Researcher: How does a small protein grip a row of β-strands where aromatic side chains lie among charged ones and backbone groups are open to hydrogen bonding? That is the problem posed by this site on a glycosyl hydrolase family 32 N-terminal domain-containing protein from Candidatus Pacearchaeota.

The target sequence is: MWVSNAGQDGFSTQNTDCELYISEDGVKWKRKAKLNFDKDFLVWHLEVREKNNKYFMLFSGRRKMGENGLSLYCAKSKDGINWEINEETLIQNSEIFPLIYKPSFIFHEGKIKIWYSTMSNTKEWKNWYTERPLDVFN

The starting design, a 75-residue minibinder, is: MRRRDDPRTLVIDTEAAESSPFRLRPRLRVVKEGGRVTMRLVVEREGEGSDEELREDLRAMLRSLEFPIYFFLFN

Structure prediction before any mutation:
Amino acid sequence: MWVSNAGQDGFSTQNTDCELYISEDGVKWKRKAKLNFDKDFLVWHLEVREKNNKYFMLFSGRRKMGENGLSLYCAKSKDGINWEINEETLIQNSEIFPLIYKPSFIFHEGKIKIWYSTMSNTKEWKNWYTERPLDVFN
Amino acid sequence: MRRRDDPRTLVIDTEAAESSPFRLRPRLRVVKEGGRVTMRLVVEREGEGSDEELREDLRAMLRSLEFPIYFFLFN
């Protein structure tokens, strides 16, 4: 289980600790590793999927410098601990939907199927579905 | 012109961000009333797909709703 921990700062946090936890029984969890990212990003809500002994992440986040709001990004890893971020947005936020949260995805026939939530600039929640080719991780 | 927001009620509709050949269309309603929380999820299935694809889609869709629900209940 890969997680992002915002701590007590909640929505105002400038940093998150991303960690890998393992469990044999699904009840007791041990921290296995702190995740390393190759670029200076705030990595907030994340989801990791495994395919062909490789790891793929979608995350809600931003560059720590020069970016506002939250967009969706993707990353890849060979070991699930050391991550390479694609610095191009997978799904770009907007003035109407400046906050993109909680991505979820599955692999299907050479693409990924993506669900995500947004909070609008008027604080209304909406859920979205879209698809992207699998090569967005390259 | 006015959308009426009831602070005791959360409603989430789902849209395709782009054209899509297949999707689930959830509508979630959460009501806080007198210390009780009632949740109703109606999911309309559009298009064709196997039962396994439906289960995978449903799991992914539900995971995307977790944070809006948490935010509403605890904020």

Modeller: Every structure here is predicted, and every effect on binding is a computed judgment of the interface, with nothing measured. The binder's first strand pairs with the target's backbone at N127 and Y129, and the following loop reaches T130 and R132. Its helix runs from the target's H108, across W115, to an aromatic patch around W125. Each mutant is compared with the parent sequence, meaning the best design so far.

Researcher: What does E33Q do? The binder's E33, on its second strand, has no lasting contact with the target.

Modeller: Predicted affinity is higher, and Q33 enters the parent sequence. It makes no lasting contact either, though the binder's F22 now rests on the target's Y129. Any benefit of removing the charge is presumably indirect.

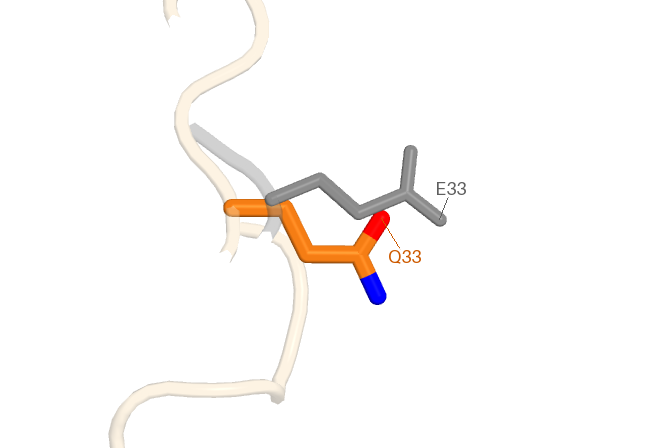
E33Q, with no target residue near enough to draw; close-ups show the old side chain in gray, the new one in orange and target residues in blue. Dashes in these pictures mark polar contacts in a single prediction; the text follows the consensus of the predictions, so the two can differ.

Researcher: What about E56D with L65S? Both are in the helix, where E56 grazes the target's I106 and L65 lies against N127.

Modeller: The pair brings a large predicted loss, with no reliable placement of the binder. Serine gives up leucine's nonpolar bulk, and both new residues suit helices less well, so either could be responsible.

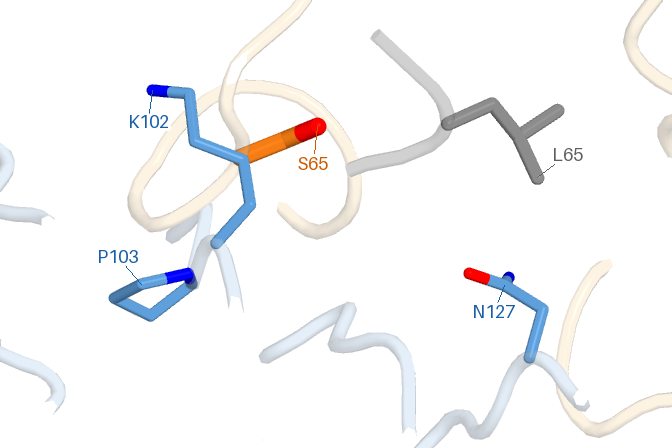
L65S with the target's K102, P103 and N127.

Researcher: And P68E? That helix proline sits against the target's S117 and W125.

Modeller: Predicted binding is reduced. E68 reaches the same residues, while the binder's L24 leaves the target's W115 and its D57 and A60 settle there. A carboxylate is probably a poorer neighbor for the tryptophan face than proline's nonpolar ring.

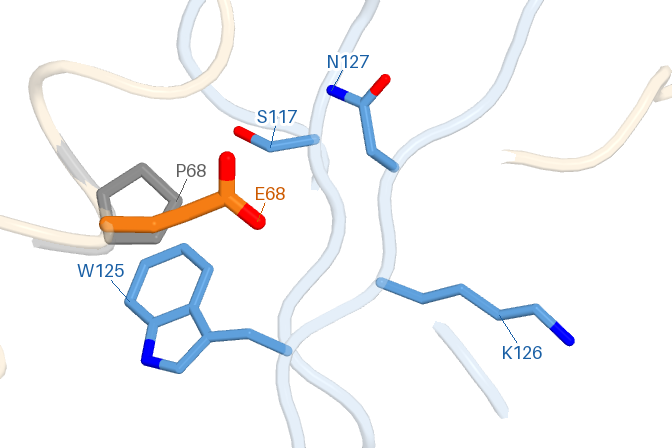
P68E with the target's S117, W125, K126 and N127.

Researcher: Suppose R23K comes with F67H. Loop residue R23 lies near the target's like-charged K113, and helix residue F67 nestles among F11, H45, Y101 and W125.

Modeller: That is computed to be unfavorable. K23 leans on Y129. H67 hydrogen-bonds to H45 and touches Y101 and K102, but lets go of F11 and W125, and the binder's E53 loses the target's H108. Thinner aromatic packing is a plausible cause, though the replacements cannot be separated.

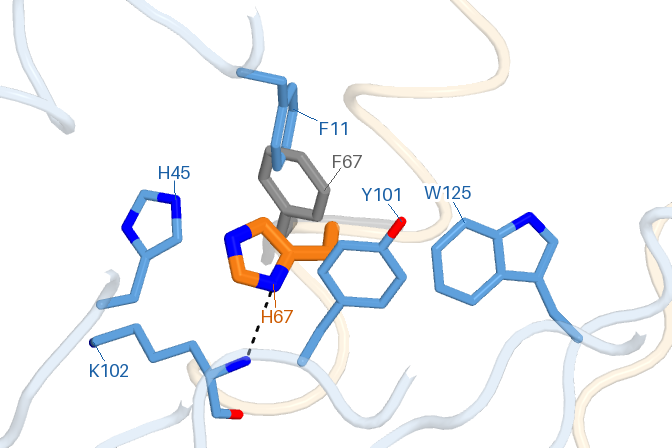
F67H with the target's F11, H45, Y101, K102 and W125.

Researcher: How does P68F fare, in place of the proline against the target's S117 and W125?

Modeller: Predicted affinity is much lower. F68 keeps both contacts and adds Y101, but the binder's F22 and L24 come away from the target's Y129 and W115. Since glutamate also does worse here, I infer that the spot suits a compact residue, or that proline helps shape the helix.

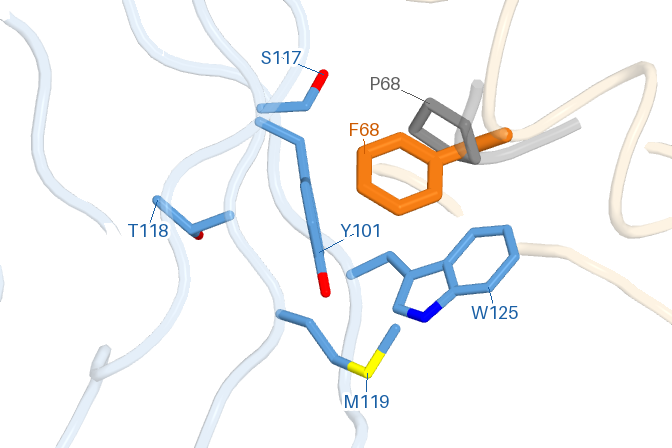
P68F with the target's Y101, S117, M119 and W125.

Researcher: Take I12W with F71I. In the first strand, I12 covers the target's W125, K126 and N127, and F71 meets W125 from the helix.

Modeller: Predicted binding is sharply reduced, and the complex has no dependable arrangement. Tryptophan may crowd the paired strands, or isoleucine may fit W125 poorly. This mutant cannot tell us which.

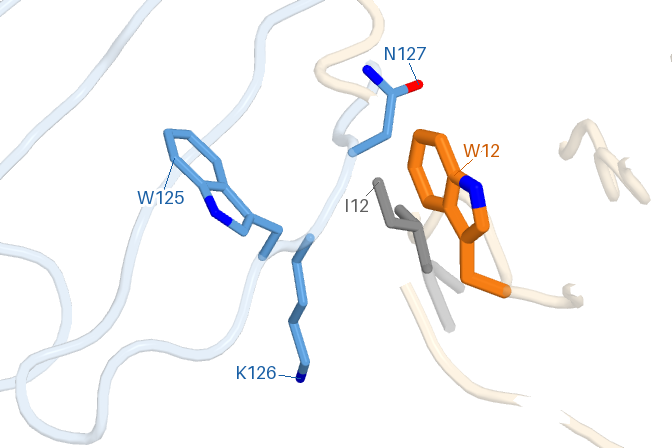
I12W with the target's W125, K126 and N127.

Researcher: What happens with L24I and S64D? L24, in the second strand, touches the target's W115. S64, in the helix, lies against W115 and Y116 and hydrogen-bonds to N127.

Modeller: They are computed to be strongly unfavorable, leaving the binder's position uncertain. Aspartate would push a charge into a close-fitting spot beside aromatic rings, which seems costly, although the altered branching at 24 may contribute.

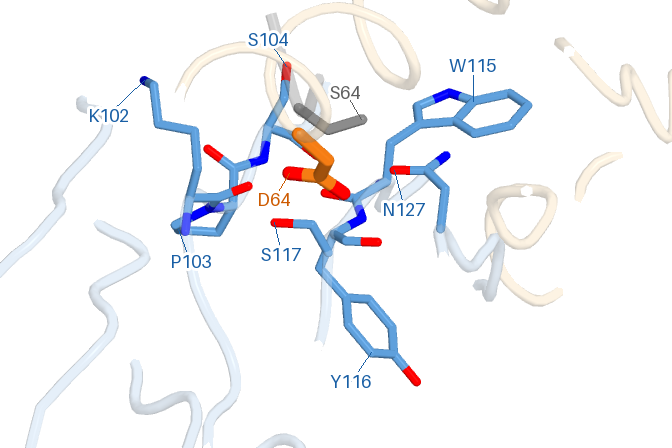
S64D with the target's S104, W115, Y116, S117 and N127.

Researcher: And L10V with R63H? Strand residue L10 rests on the target's W125, and helix residue R63 is near the positive R49.

Modeller: Predicted binding is essentially unchanged, so the parent sequence stays. V10 loses hold of W125, H63 only brushes E47, K102 and S104, and the binder's E66 gains a salt bridge to K102. Either these positions are tolerant or the effects cancel.

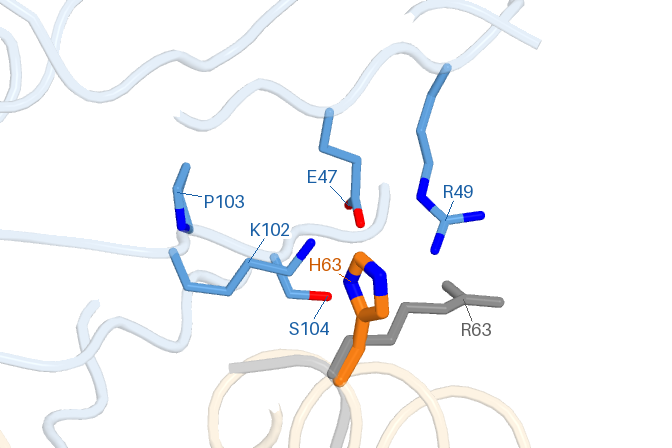
R63H with the target's E47, R49, K102 and S104.

Researcher: What of P21H with R63D? Loop residue P21 touches the target's E131, and R63 still neighbors R49.

Modeller: There is a large predicted loss, and no trustworthy bound structure emerges. An acid might seem to suit R49, but the target's E47 is also close and could repel it. Losing proline may separately loosen the loop.

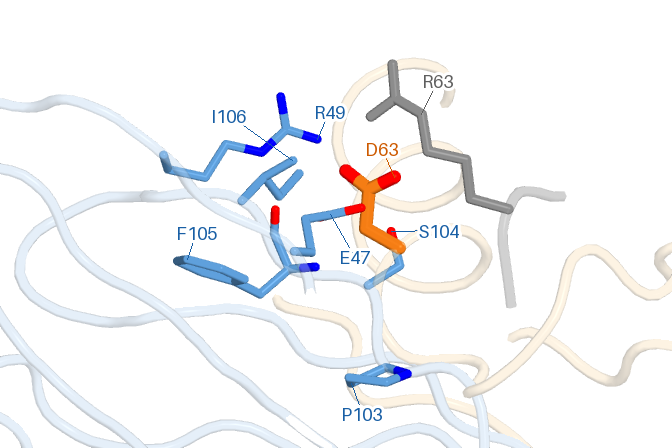
R63D with the target's E47, R49, S104 and I106.

Researcher: Consider E18D with R23L, both in the loop. E18 hydrogen-bonds to the target's T130 and forms a salt bridge with R132, while R23 sits near K113.

Modeller: This is a predicted gain, and both replacements are carried forward. D18 keeps the same bonds on a shorter side chain, and L23 just skims K113. The binder's S20 gains Y129, and D57 and A60 take over from L24 on W115. Relief of charge repulsion and a less flexible acid could each help.

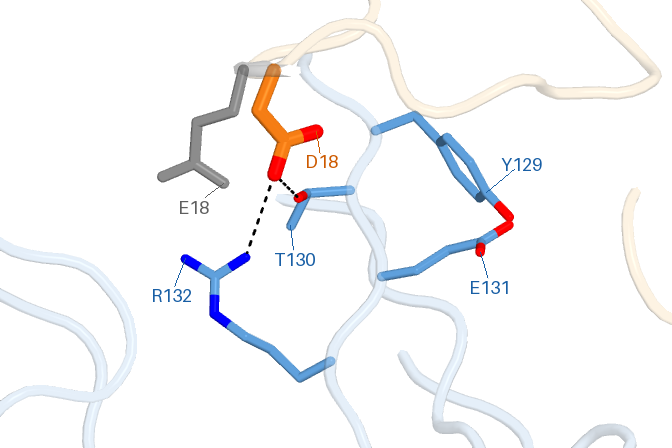
E18D with the target's Y129, T130, E131 and R132.

Researcher: What do S64T and L65D do? S64 touches the target's W115 and hydrogen-bonds to N127, which L65 also contacts.

Modeller: Predicted affinity falls steeply, with no credible docking geometry. Threonine adds a branch in tight quarters, and aspartate puts a charge where leucine was. Every mutant altering 64 or 65 has fared this way, suggesting a sensitive stretch, but each carries two replacements.

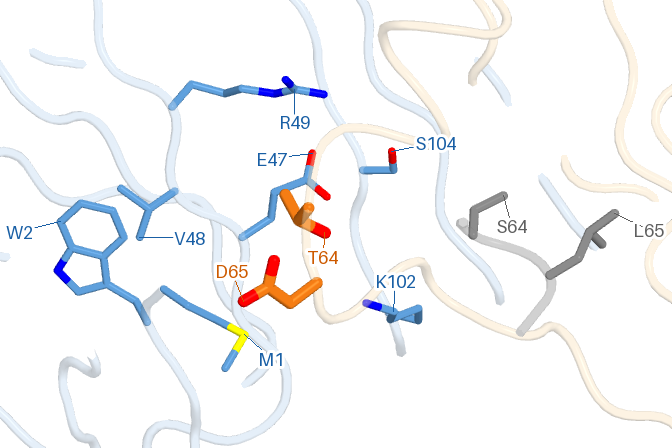
S64T and L65D with the target's E47, R49, K102 and S104.

Researcher: And D18N alone? D18 bonds to the target's T130 and R132.

Modeller: Predicted binding is reduced. N18 only grazes those residues, and the binder's A17 slips off W128, as D57 and A60 do off W115. Asparagine is nearly the same size but neutral, so the negative charge probably secures this loop to R132.

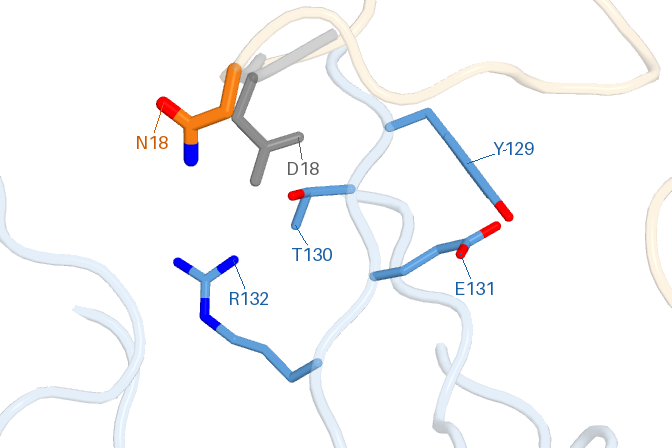
D18N with the target's Y129, T130, E131 and R132.

Researcher: How about F22M with F71H? F22 lies on the target's Y129, and F71 touches F11, M119 and W125.

Modeller: The combination is computed to be favorable and becomes the parent sequence. M22 stays on Y129, H71 keeps M119 and W125 without F11, and the binder's S20 adds T130. Flexible methionine may let the loop settle, or histidine may suit the patch's edge, but the contacts do not single out either.

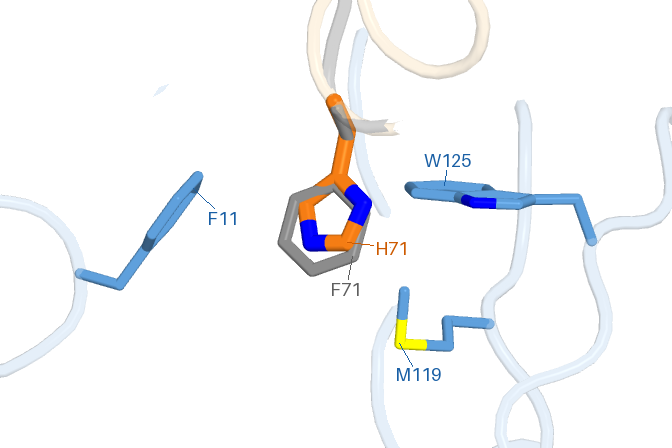
F71H with the target's F11, M119 and W125.

Researcher: Suppose I12T comes with D18E. I12 spans the target's W125 to N127, and D18 holds T130 and R132.

Modeller: A large predicted loss follows. T12 hydrogen-bonds to N127 but gives up the packing on W125 and K126, and the binder's S64 loses its own bond to N127. E18 keeps both its bonds, so I suspect the polar residue at 12, though the longer acid may share the cost.

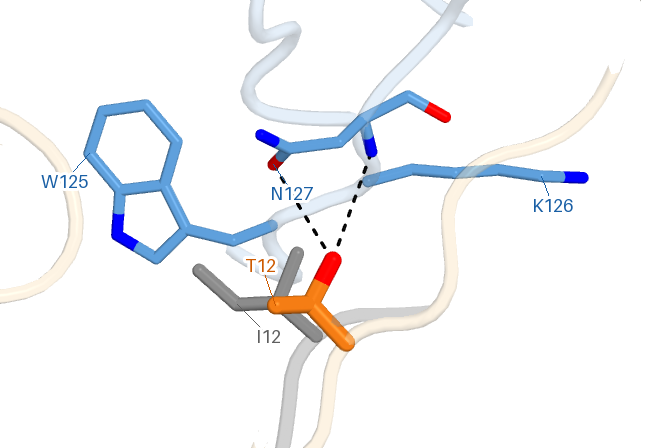
I12T with the target's W125, K126 and N127.

Researcher: What about A16V with E53P? Strand residue A16 lightly touches the target's W128 and Y129. Helix residue E53 lies against H108 and hydrogen-bonds to it.

Modeller: Predicted affinity is far lower. P53 has no lasting contact, V16 brushes only Y129, and the binder's A17 leaves W128. Proline removes the bond to H108 and may distort the helix, while valine could disturb the neighboring loop.

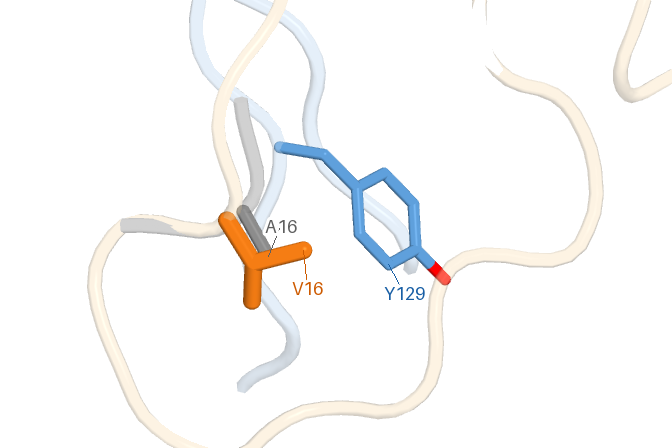
A16V with the target's Y129.

Researcher: And E53R by itself, replacing that same partner of the target's H108?

Modeller: It is computed to be very unfavorable, and the binder cannot be placed with confidence. Arginine cannot accept a hydrogen bond as glutamate does, and it brings positive charge toward the target's K113. That suggests an acid belongs here.

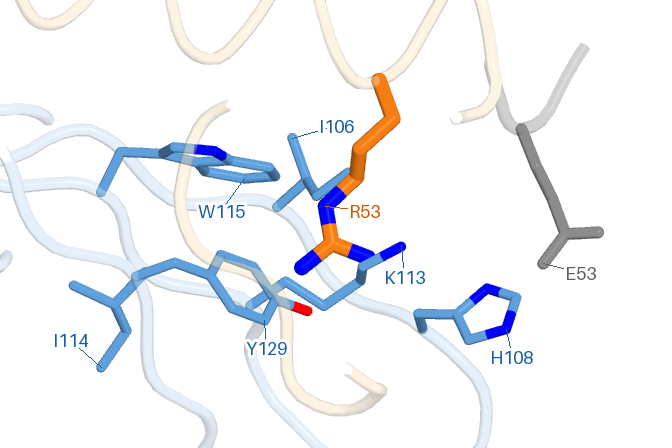
E53R with the target's I106, H108, K113 and W115.

Researcher: Take E15A with L23Y. E15 pairs with the target's backbone at N127 and Y129, touches K126 and W128, and forms a salt bridge with K126. L23 skims K113.

Modeller: Predicted affinity is lower. A15 retains the backbone pairing and W128 but loses K126. Y23 lies against K113 and Y129, while the binder's S20 loses Y129 and its E53 loses H108. The missing salt bridge could explain it, as could tyrosine displacing its neighbors.

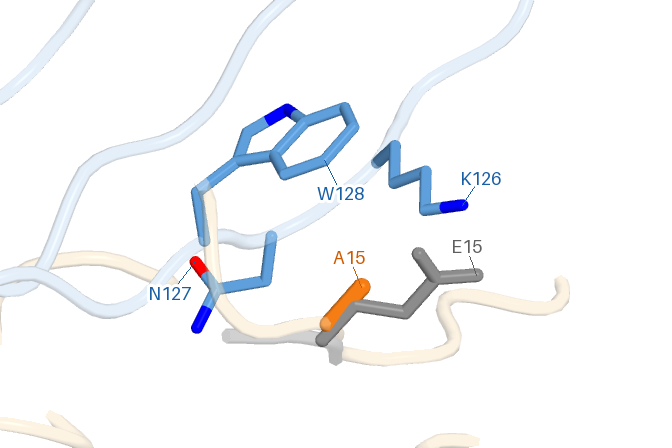
E15A with the target's K126, N127 and W128.

Researcher: What do I12V and P26G do? I12 covers the target's W125, K126 and N127, and P26, in the second strand, has no persistent contact.

Modeller: Predicted binding is improved, and both are kept. V12 preserves that packing, and G26 stays clear of the target. The binder's T14 trades W128 for a hydrogen bond to N127, and P21 meets E131. Valine may fit more snugly, or losing proline may relax the second strand.

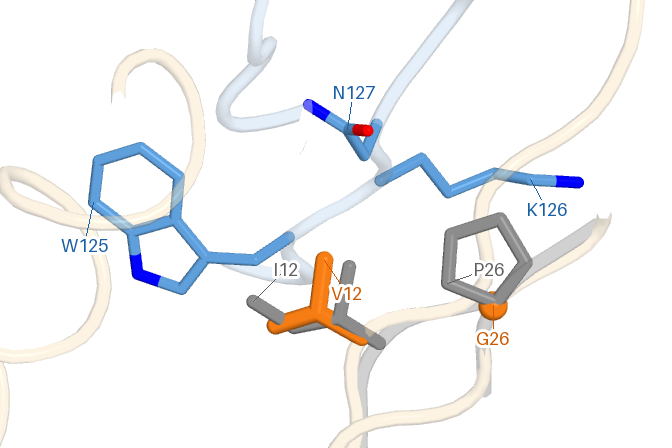
I12V and P26G with the target's W125, K126 and N127.

Researcher: Which design comes out best overall?

Modeller: That one, combining I12V, E18D, F22M, R23L, P26G, E33Q and F71H. Its modelled interface is confident, and its predicted affinity is far higher than the starting design's.

Its sequence is: MRRRDDPRTLVVDTEAADSSPMLLRGRLRVVKQGGRVTMRLVVEREGEGSDEELREDLRAMLRSLEFPIYHFLFN

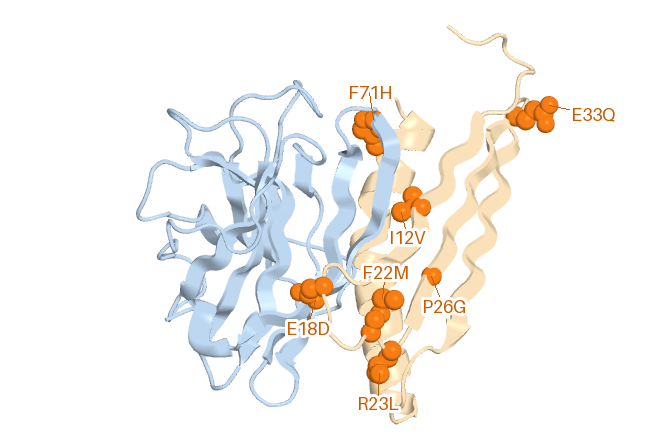
The final complex, with the target pale blue, the binder pale orange and side chains that differ from the start as orange spheres.

Researcher: So what does this target want from a binder?

Modeller: The predictions favor a strand paired with the target's N127 and Y129 through binder positions 13, 15 and 17, with a modest nonpolar side chain at 12 against W125. They favor acids at binder positions 18 and 53, facing the target's R132 and H108, and probably at 15, facing K126. Along the binder's helix, the preferred pattern is small S64 by the target's W115 and N127, nonpolar L65, aromatic F67 in the patch around Y101 and W125, and compact P68. Methionine at 22, leucine at 23 and histidine at 71 fit too.

The clearest things to avoid are a neutral amide at 18, arginine at 53, and glutamate or phenylalanine at 68. Paired replacements also argue, less firmly, against very bulky or polar residues at 12 and aspartate at 63 to 65. An added hydrogen bond or ring contact is no assurance of a predicted gain when existing packing is lost.